# Mutational analysis of a nanobody designed against an archaeal serine hydrolase

The target was a serine hydrolase family protein from Candidatus Pacearchaeota, possibly a single domain of it, and the binder was a 118-residue nanobody.

Target sequence: MKRVILVHGWGFNPTMNWYPWLKKELEKKGFEVIIPAMPNTNEPDINSWVFKLREFVGRDDGELILIGHSIGCQTIMRFLEKEDYKSKVGKVIFVAGWFKLSNLEDKAVEKIAKPWMNNRIDFNKVKQKISKIIIFLSSNEPYGHVNENKKIFEEKLEAKVIILKNKGHFTEDDGVRKLPEILEFLE

Starting nanobody: QVQLQESGGGLVQAGGSLRLSCAASGTNIRLYNTGWYRQAPGKEREFVATISPNGSINYADSVKGRFTISRDNAKNTVYLQMNSLKPEDTAVYYCAVWSALRYGDKYWGQGTQVTVSS

Predicted starting complex, target first:
Amino acid sequence: MKRVILVHGWGFNPTMNWYPWLKKELEKKGFEVIIPAMPNTNEPDINSWVFKLREFVGRDDGELILIGHSIGCQTIMRFLEKEDYKSKVGKVIFVAGWFKLSNLEDKAVEKIAKPWMNNRIDFNKVKQKISKIIIFLSSNEPYGHVNENKKIFEEKLEAKVIILKNKGHFTEDDGVRKLPEILEFLE
Amino acid sequence: QVQLQESGGGLVQAGGSLRLSCAASGTNIRLYNTGWYRQAPGKEREFVATISPNGSINYADSVKGRFTISRDNAKNTVYLQMNSLKPEDTAVYYCAVWSALRYGDKYWGQGTQVTVSS
């Protein structure tokens, strides 16, 4: 029985974007799908988000599928680098994942984002925990660095990176209420 | 610091038109979701129209076909063209911008009054 856990982005909740659509489609395919409501979503904190994800993952699970959106991708990587999760997951899919961001709104946003951008990720530990890694990026990502982030995912995690045309940051405001391209990797 | 200044409100007869403008400073609106909201007396603020960085546009059902949102990135300004106005369109209209990254933290203008007389 395959479990899917989806970690939503900064300021979102489980009922937004393409998340409910994906949950419905995967449940039709027999997946158990959980989308945790992450704590204090307007001021995301690495330790609290990683802890919340750990609570939902529970036991090590070699068939687990982890899906992240934006800062949710960061949460998953920082969860997987921890020694208290020791086995592989079956698959990781990142939507609008990043390591570098430009065009942040103001100093308050920059302060919250700074640990997520600057604190090191142990890519070797993360890679050891994942059987297959698929990344979706947008050609017109408003926070920039599409090719640079692609290169990091490819070189550090040996990920398959797919650039989709004009998806913005993959939000409902970008017109992304469904993401059929992800289903190709969830069969 | 992001600042938004609405203009173009006023009194208009039913069936008439107005064009609202929202000039932004302290940021580049092409990077944000941008939108118009309105609040009639005694009611909650409601969605009217949005335009995203990728150019996707959404309208409330009550204004579809009558209102048009647009954006001029060179002037850092968002517009709302309001045609075929009805008395029920009477409200204070607010411009807002918000991040796709930090979704829940909108920046608001001060609002501009639109009054539609019968």

The site consisted mostly of loops and combined nonpolar residues, such as Trp10, Phe12, Val109 and Tyr143, with acidic ones, such as Glu105, Asp173 and Asp174. The nanobody, numbered sequentially here, initially met it with all three CDR loops. Plausible as they may be, all structures and binding effects below were computed, not measured. Each mutant was compared with the parent sequence, the best design up to that point.

## Y107L

Tyr107 of the binder's CDR3 only grazed the target's Asp106. Applied to this binder, Y107L yielded predicted binding about equal to that of the parent sequence. The leucine made no lasting contact, suggesting that the ring had contributed little in this background. Tyrosine was retained.

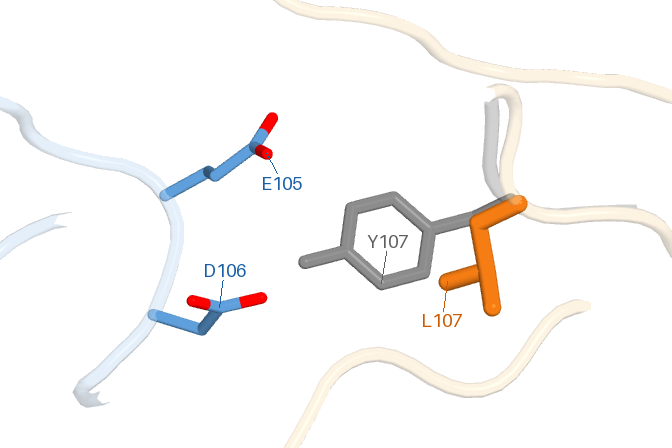
Y107L beside the target's Glu105 and Asp106, with the old side chain gray, the new one orange and target residues blue. Only one of the repeated predictions is pictured each time, with dashes for its possible hydrogen bonds; only those that persist from model to model count as bonds in the text.

## L31F and R102A

In the binder, Leu31 of CDR1 rested on the target's Asn103, while Arg102 of CDR3 lay against the target's Trp10 and Val109. In sum, the pair was a predicted improvement, and this mutant became the parent sequence.

Phe31 and Ala102 kept the same partners. A methyl group may suit the nonpolar surface of Trp10 and Val109 better than a long, charged side chain, and phenylalanine offers Asn103 a broader face. Neither mutation was tested separately, so the gain could not be assigned.

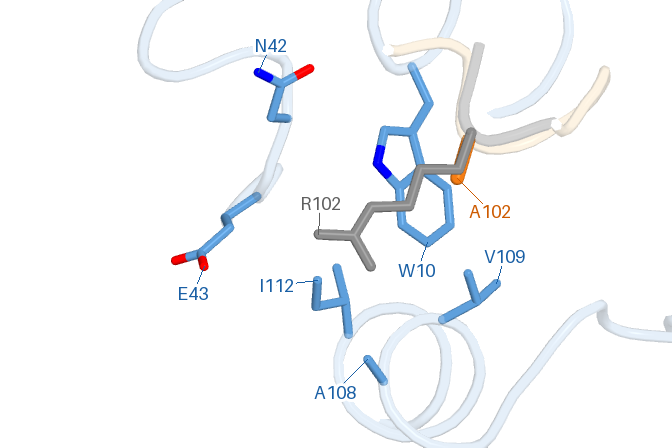
R102A with the target's Trp10, Val109 and neighbouring residues.

## Y103R

The binder's Tyr103, in CDR3, formed a backbone-to-backbone hydrogen bond with the target's Trp10 and packed against Gly11, Phe12 and Met16. Taken alone, Y103R was expected to bind about as tightly as the parent sequence, and it was not adopted.

Arginine preserved the packing and formed salt bridges with the target's Glu172 and Asp173, but the bond to Trp10 disappeared. Elsewhere, the binder's Thr50 gained a hydrogen bond to the backbone of target Asp173, and its Ala100 backbone gained one to target Glu105. Gains and losses may have cancelled, particularly since charged groups must shed water to pair.

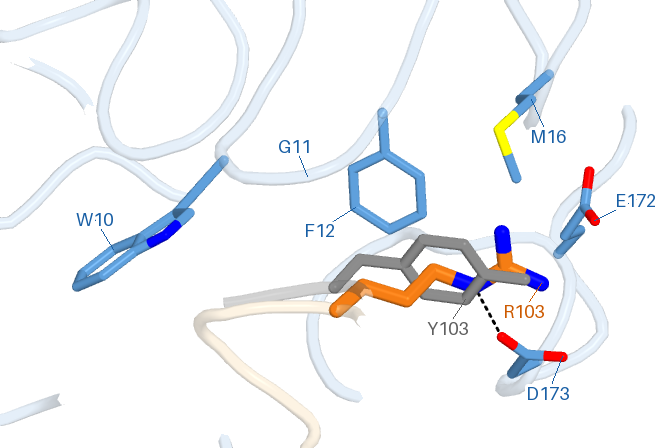
Y103R among the target's Trp10, Gly11, Phe12, Met16, Glu172 and Asp173.

## S99F

Ser99 of the binder's CDR3 lay against the target's Glu105 and hydrogen-bonded to it. According to the prediction, S99F probably impaired binding, and the parent sequence stood. The mutant had no reliable pose, leaving its contacts unknown. In this background, replacing a hydroxyl with a bulky ring may have left a carboxylate without its partner.

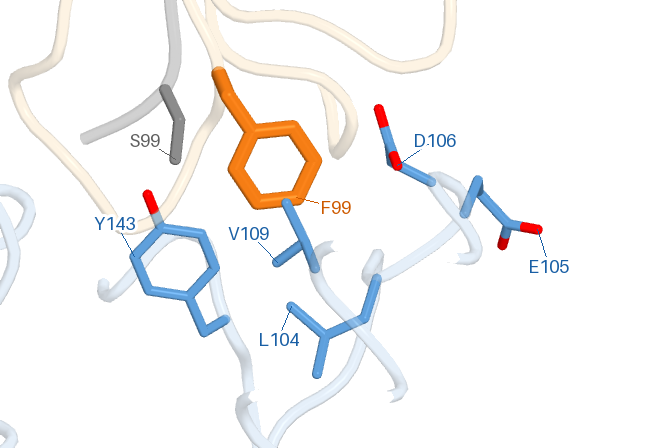
S99F near the target's Leu104, Glu105, Asp106, Val109 and Tyr143.

## A100G and L101A

Both of these binder CDR3 residues packed on the target's Tyr143 and hydrogen-bonded to it through their backbones. The binder's Leu101 also contacted the target's Trp10 and Trp98. The model indicated severely impaired binding for the double mutant, which was discarded.

No convincing complex emerged. Shortening the leucine would remove nonpolar surface from an aromatic cluster, and glycine could loosen the backbone facing Tyr143. Either or both may have been responsible.

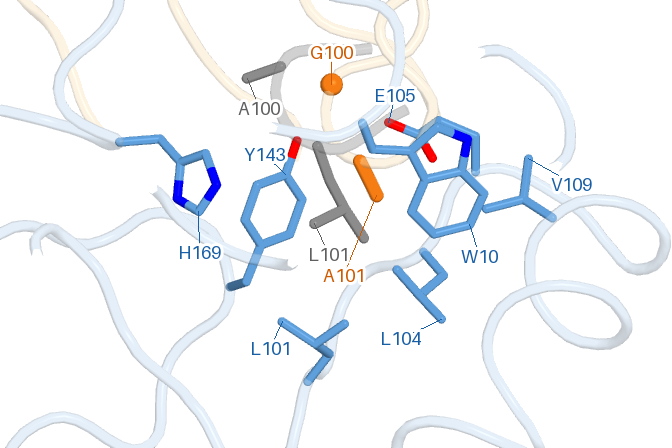
A100G and L101A with target residues including Trp10, Leu104, Tyr143 and His169.

## N54S and A102G

The binder's Asn54, in CDR2, now rested against the target's Pro142, and its Ala102 against the target's Trp10 and Val109. Together, N54S and A102G yielded a looser predicted binder, so neither was carried forward.

The mutant could not be placed with confidence. Both mutations trimmed side chains that touched the target, and glycine also adds flexibility, but their individual costs remained unresolved.

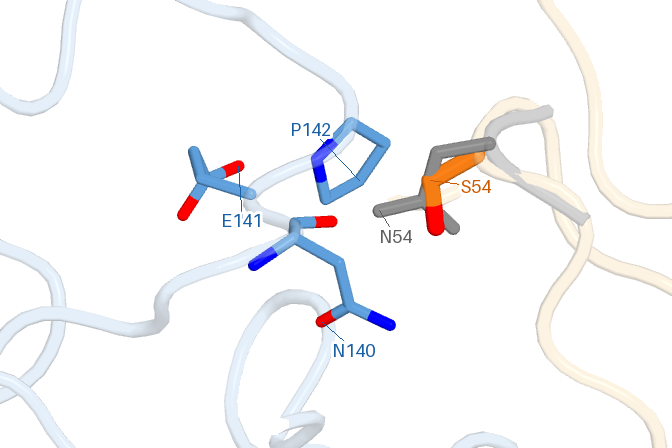
N54S, with the mutant laid onto the earlier design's pose, near the target's Asn140, Glu141 and Pro142.

## S52E

Ser52 in the binder's CDR2 made only glancing contact with the target's Asp174. The computed verdict on S52E was a major setback, and serine stayed.

No dependable pose was obtained. Glutamate would bring both bulk and negative charge close to Asp174, so crowding or repulsion was a reasonable explanation. A residue that hardly touches the target can still be a poor place for a large substitution.

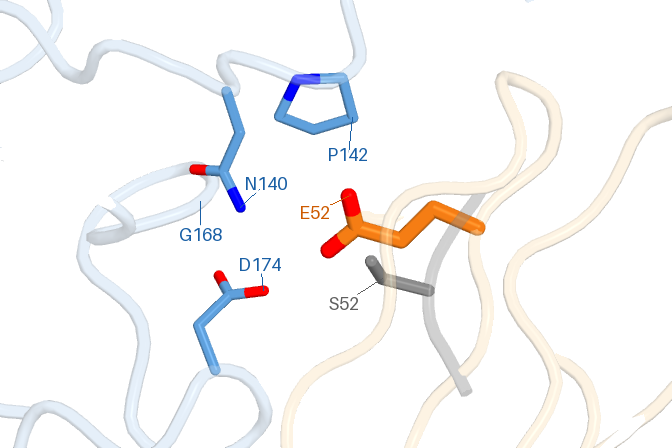
S52E near the target's Asn140, Pro142, Gly168 and Asp174.

## L101Y

The binder's Leu101 sat among the target's Trp10, Trp98 and Tyr143, its backbone bonded to the tyrosine. On its own, L101Y was expected to bind far less tightly than the parent sequence, and it was rejected.

Its binding geometry was uncertain. Tyrosine is longer, flatter and more polar than leucine and may not have fitted among the target's rings. With the earlier alanine-containing mutant, this suggested a pocket selective for shape, although only the tyrosine was tested alone.

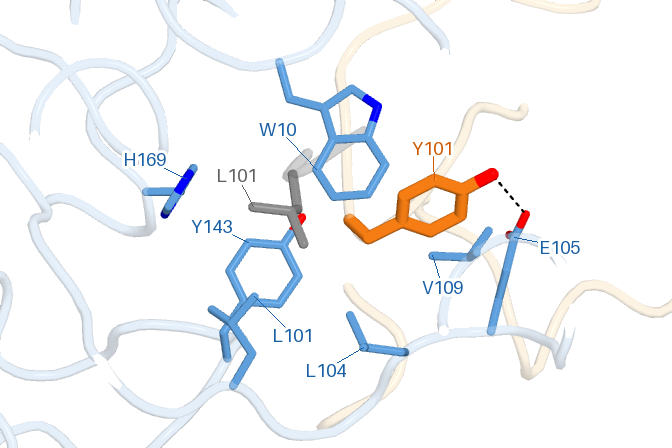
L101Y with surrounding target residues, including Trp10, Leu104, Val109 and Tyr143.

## A102G and Y103M

The binder's Ala102 touched the target's Trp10 and Val109, while its Tyr103 covered the target's Gly11, Phe12 and Met16 and bonded to the Trp10 backbone. This combination probably caused a large loss of predicted binding, leaving the parent sequence unchanged.

Again, no trustworthy pose resulted. Both mutants containing Gly102 had now fared poorly, which cast suspicion on glycine without isolating it. Loss of the ring at position 103 was an incomplete explanation, as arginine had been tolerated there.

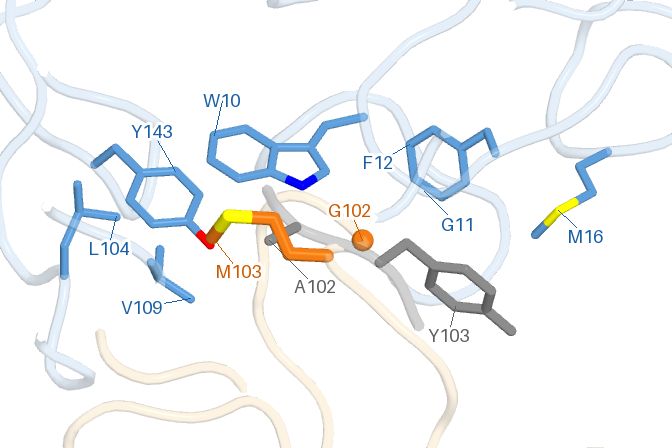
A102G and Y103M with target residues including Trp10, Gly11, Phe12, Met16 and Val109.

## D105L

Asp105 of the binder's CDR3 had no persistent contact with the target. For D105L, the model reported improved binding, and the mutant became the new parent sequence.

Leu105 lightly brushed the target's Asp106 and Val109. Such slender contacts hardly explained the gain. Removing a negative charge near an acidic stretch of the target may have mattered more.

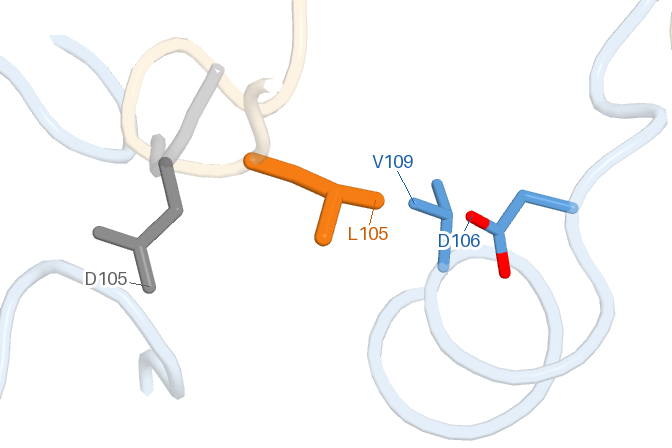
D105L, with the old binder laid onto the new pose, beside the target's Asp106 and Val109.

## N33Y and A100F

Asn33 in the binder's CDR1 just reached the target's Asp173. The binder's Ala100 packed on the target's Tyr143 and His169, with a backbone hydrogen bond to Tyr143. Introducing N33Y and A100F gave a weaker predicted binder, which was set aside.

Tyr33 packed against and hydrogen-bonded to the target's Asp174, Phe100 kept the alanine's contacts, and the binder's Thr50 bonded to the backbone of target Asp173. However, the binder's Leu101 lost both its bond and its packing with target Tyr143, instead bonding to Trp10 and touching Val109. The binder's Ala102 lost contact with that valine. The added bulk seemed to have displaced CDR3, though either ring could have been the cause.

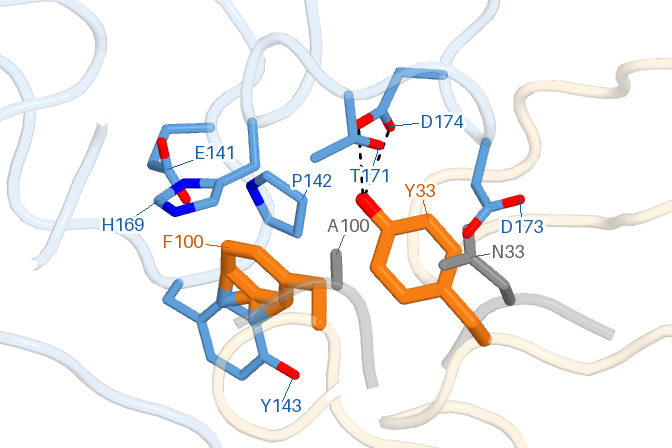
N33Y and A100F with target residues including Tyr143, His169, Asp173 and Asp174.

## A100L

In the parent sequence, the binder's Ala100 still lay against the target's Tyr143 and His169, its backbone bonded to Tyr143. Overall, A100L was a large predicted setback, and alanine was kept.

The model found no secure placement. A branched side chain may have been difficult to accommodate so near the backbone hydrogen bond. Size could not be the whole story, because the mutant carrying Phe100 alongside Tyr33 had retained a pose.

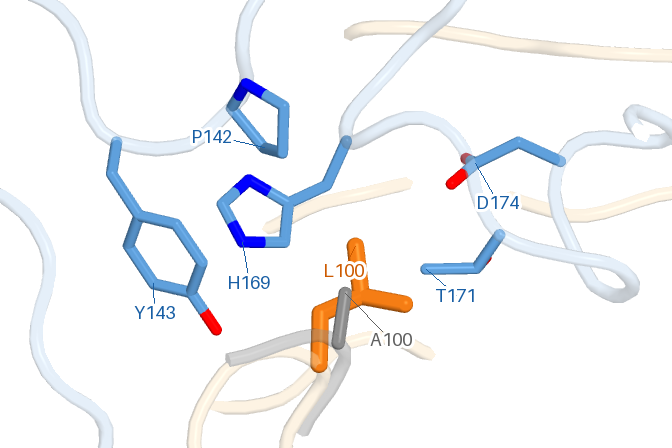
A100L near the target's Pro142, Tyr143, His169, Thr171 and Asp174.

## N58G

Asn58 of the binder's CDR2 hydrogen-bonded to the backbone of the target's Asp173. By itself, N58G was predicted to bind roughly as well as the parent sequence, which was retained. Glycine made no stable contact, so the lost bond was apparently worth little, perhaps because water could replace it.

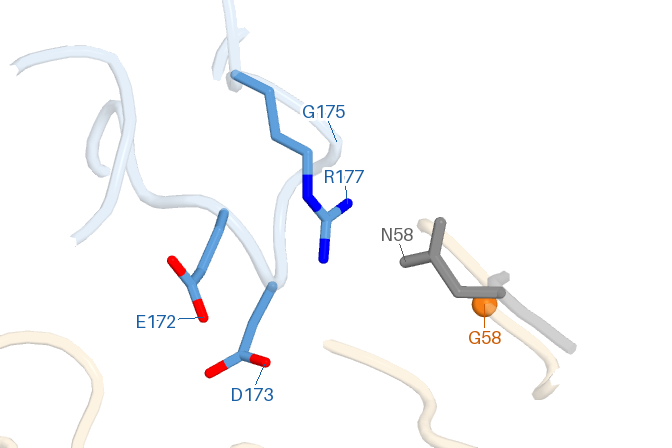
N58G near the target's Glu172, Asp173, Gly175 and Arg177.

## S99F in the Leu105 background

With leucine at binder position 105, Ser99 now hydrogen-bonded to the target's Tyr143 rather than its Glu105. Here S99F probably improved binding, according to the prediction, and it entered the parent sequence.

Phe99 packed against the target's Leu104, Asp106, Val109 and Tyr143. The binder's Leu101 lost its backbone bond to Tyr143 but gained packing with the target's own Leu101 and His169, while the binder's Asn58 bonded to target Arg177. The ring plausibly filled a largely nonpolar patch that serine could not cover. Only D105L distinguished this mutant from the earlier S99F mutant, suggesting that it had altered the loop's position or surroundings enough to admit phenylalanine.

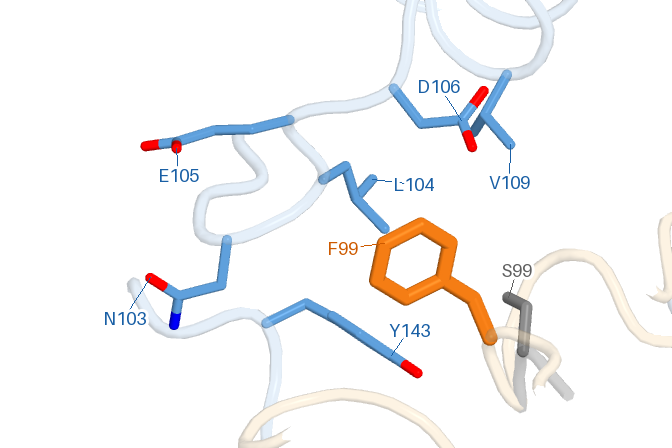
S99F with target residues including Leu104, Asp106, Val109 and Tyr143.

## S56V

Ser56 in the binder's CDR2 packed on the target's Asp174 and hydrogen-bonded to its backbone. The model returned improved binding for S56V, and the mutation was kept.

Valine gave up the hydrogen bond but preserved the packing, and the binder's Asn54 gained a bond to the backbone of target Asn140. The branched side chain may have settled CDR2 into a more favorable position.

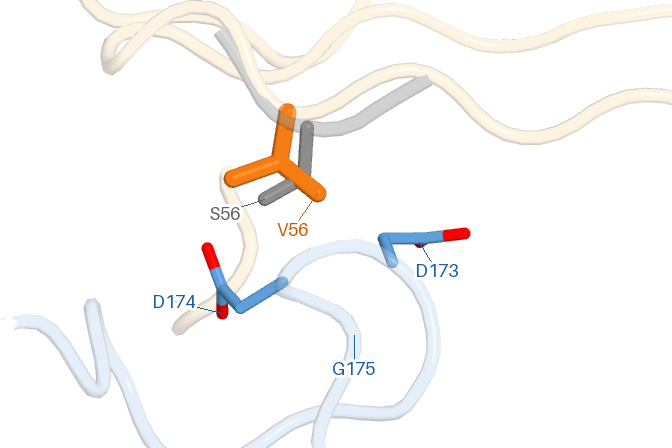
S56V beside the target's Asp173, Asp174 and Gly175.

## The final design and the requirements of the site

The best design carried L31F, S56V, S99F, R102A and D105L. Its predicted binding was far better than that of the starting nanobody, and its interface was modelled with confidence.

Final nanobody: QVQLQESGGGLVQAGGSLRLSCAASGTNIRFYNTGWYRQAPGKEREFVATISPNGVINYADSVKGRFTISRDNAKNTVYLQMNSLKPEDTAVYYCAVWFALAYGLKYWGQGTQVTVSS

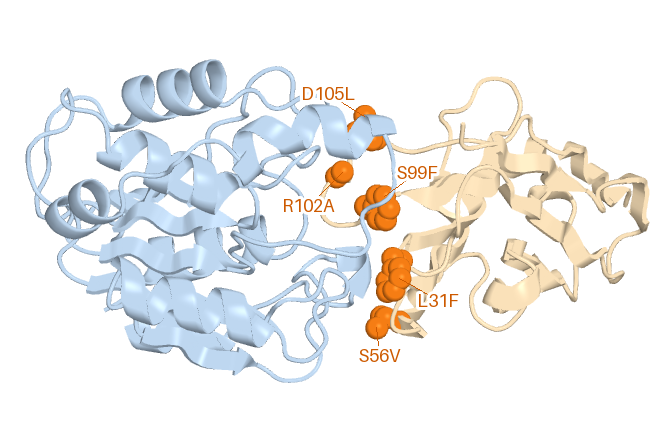
The final complex, with the target pale blue, the binder pale orange and side chains that differ from the start as orange spheres.

The predictions favored a closely fitted, nonpolar CDR3 as the core of the interface. They favored alanine at binder position 100 against the target's Tyr143 and His169, leucine at 101 among the target's aromatic rings, and alanine at 102 against its Trp10 and Val109. Leucine at 105 ultimately packed on those same residues, and phenylalanine at 99 helped only once that leucine was present. Position 103 accepted tyrosine or arginine over the target's Phe12 and Met16.

Around this core, the favored binder placed Phe31 on target Asn103 and Val56 on target Asp174, with hydrogen bonds from its Asn54 to target Asn140 and its Trp98 to target Asp173. Binder positions 58 and 107 were tolerant when tested. The predictions argued against glutamate at 52, aspartate at 105, larger residues at 100 or 101 and, less conclusively, glycine at 100 or 102. Throughout, they tended to reward nonpolar fit more than additional hydrogen bonds or salt bridges.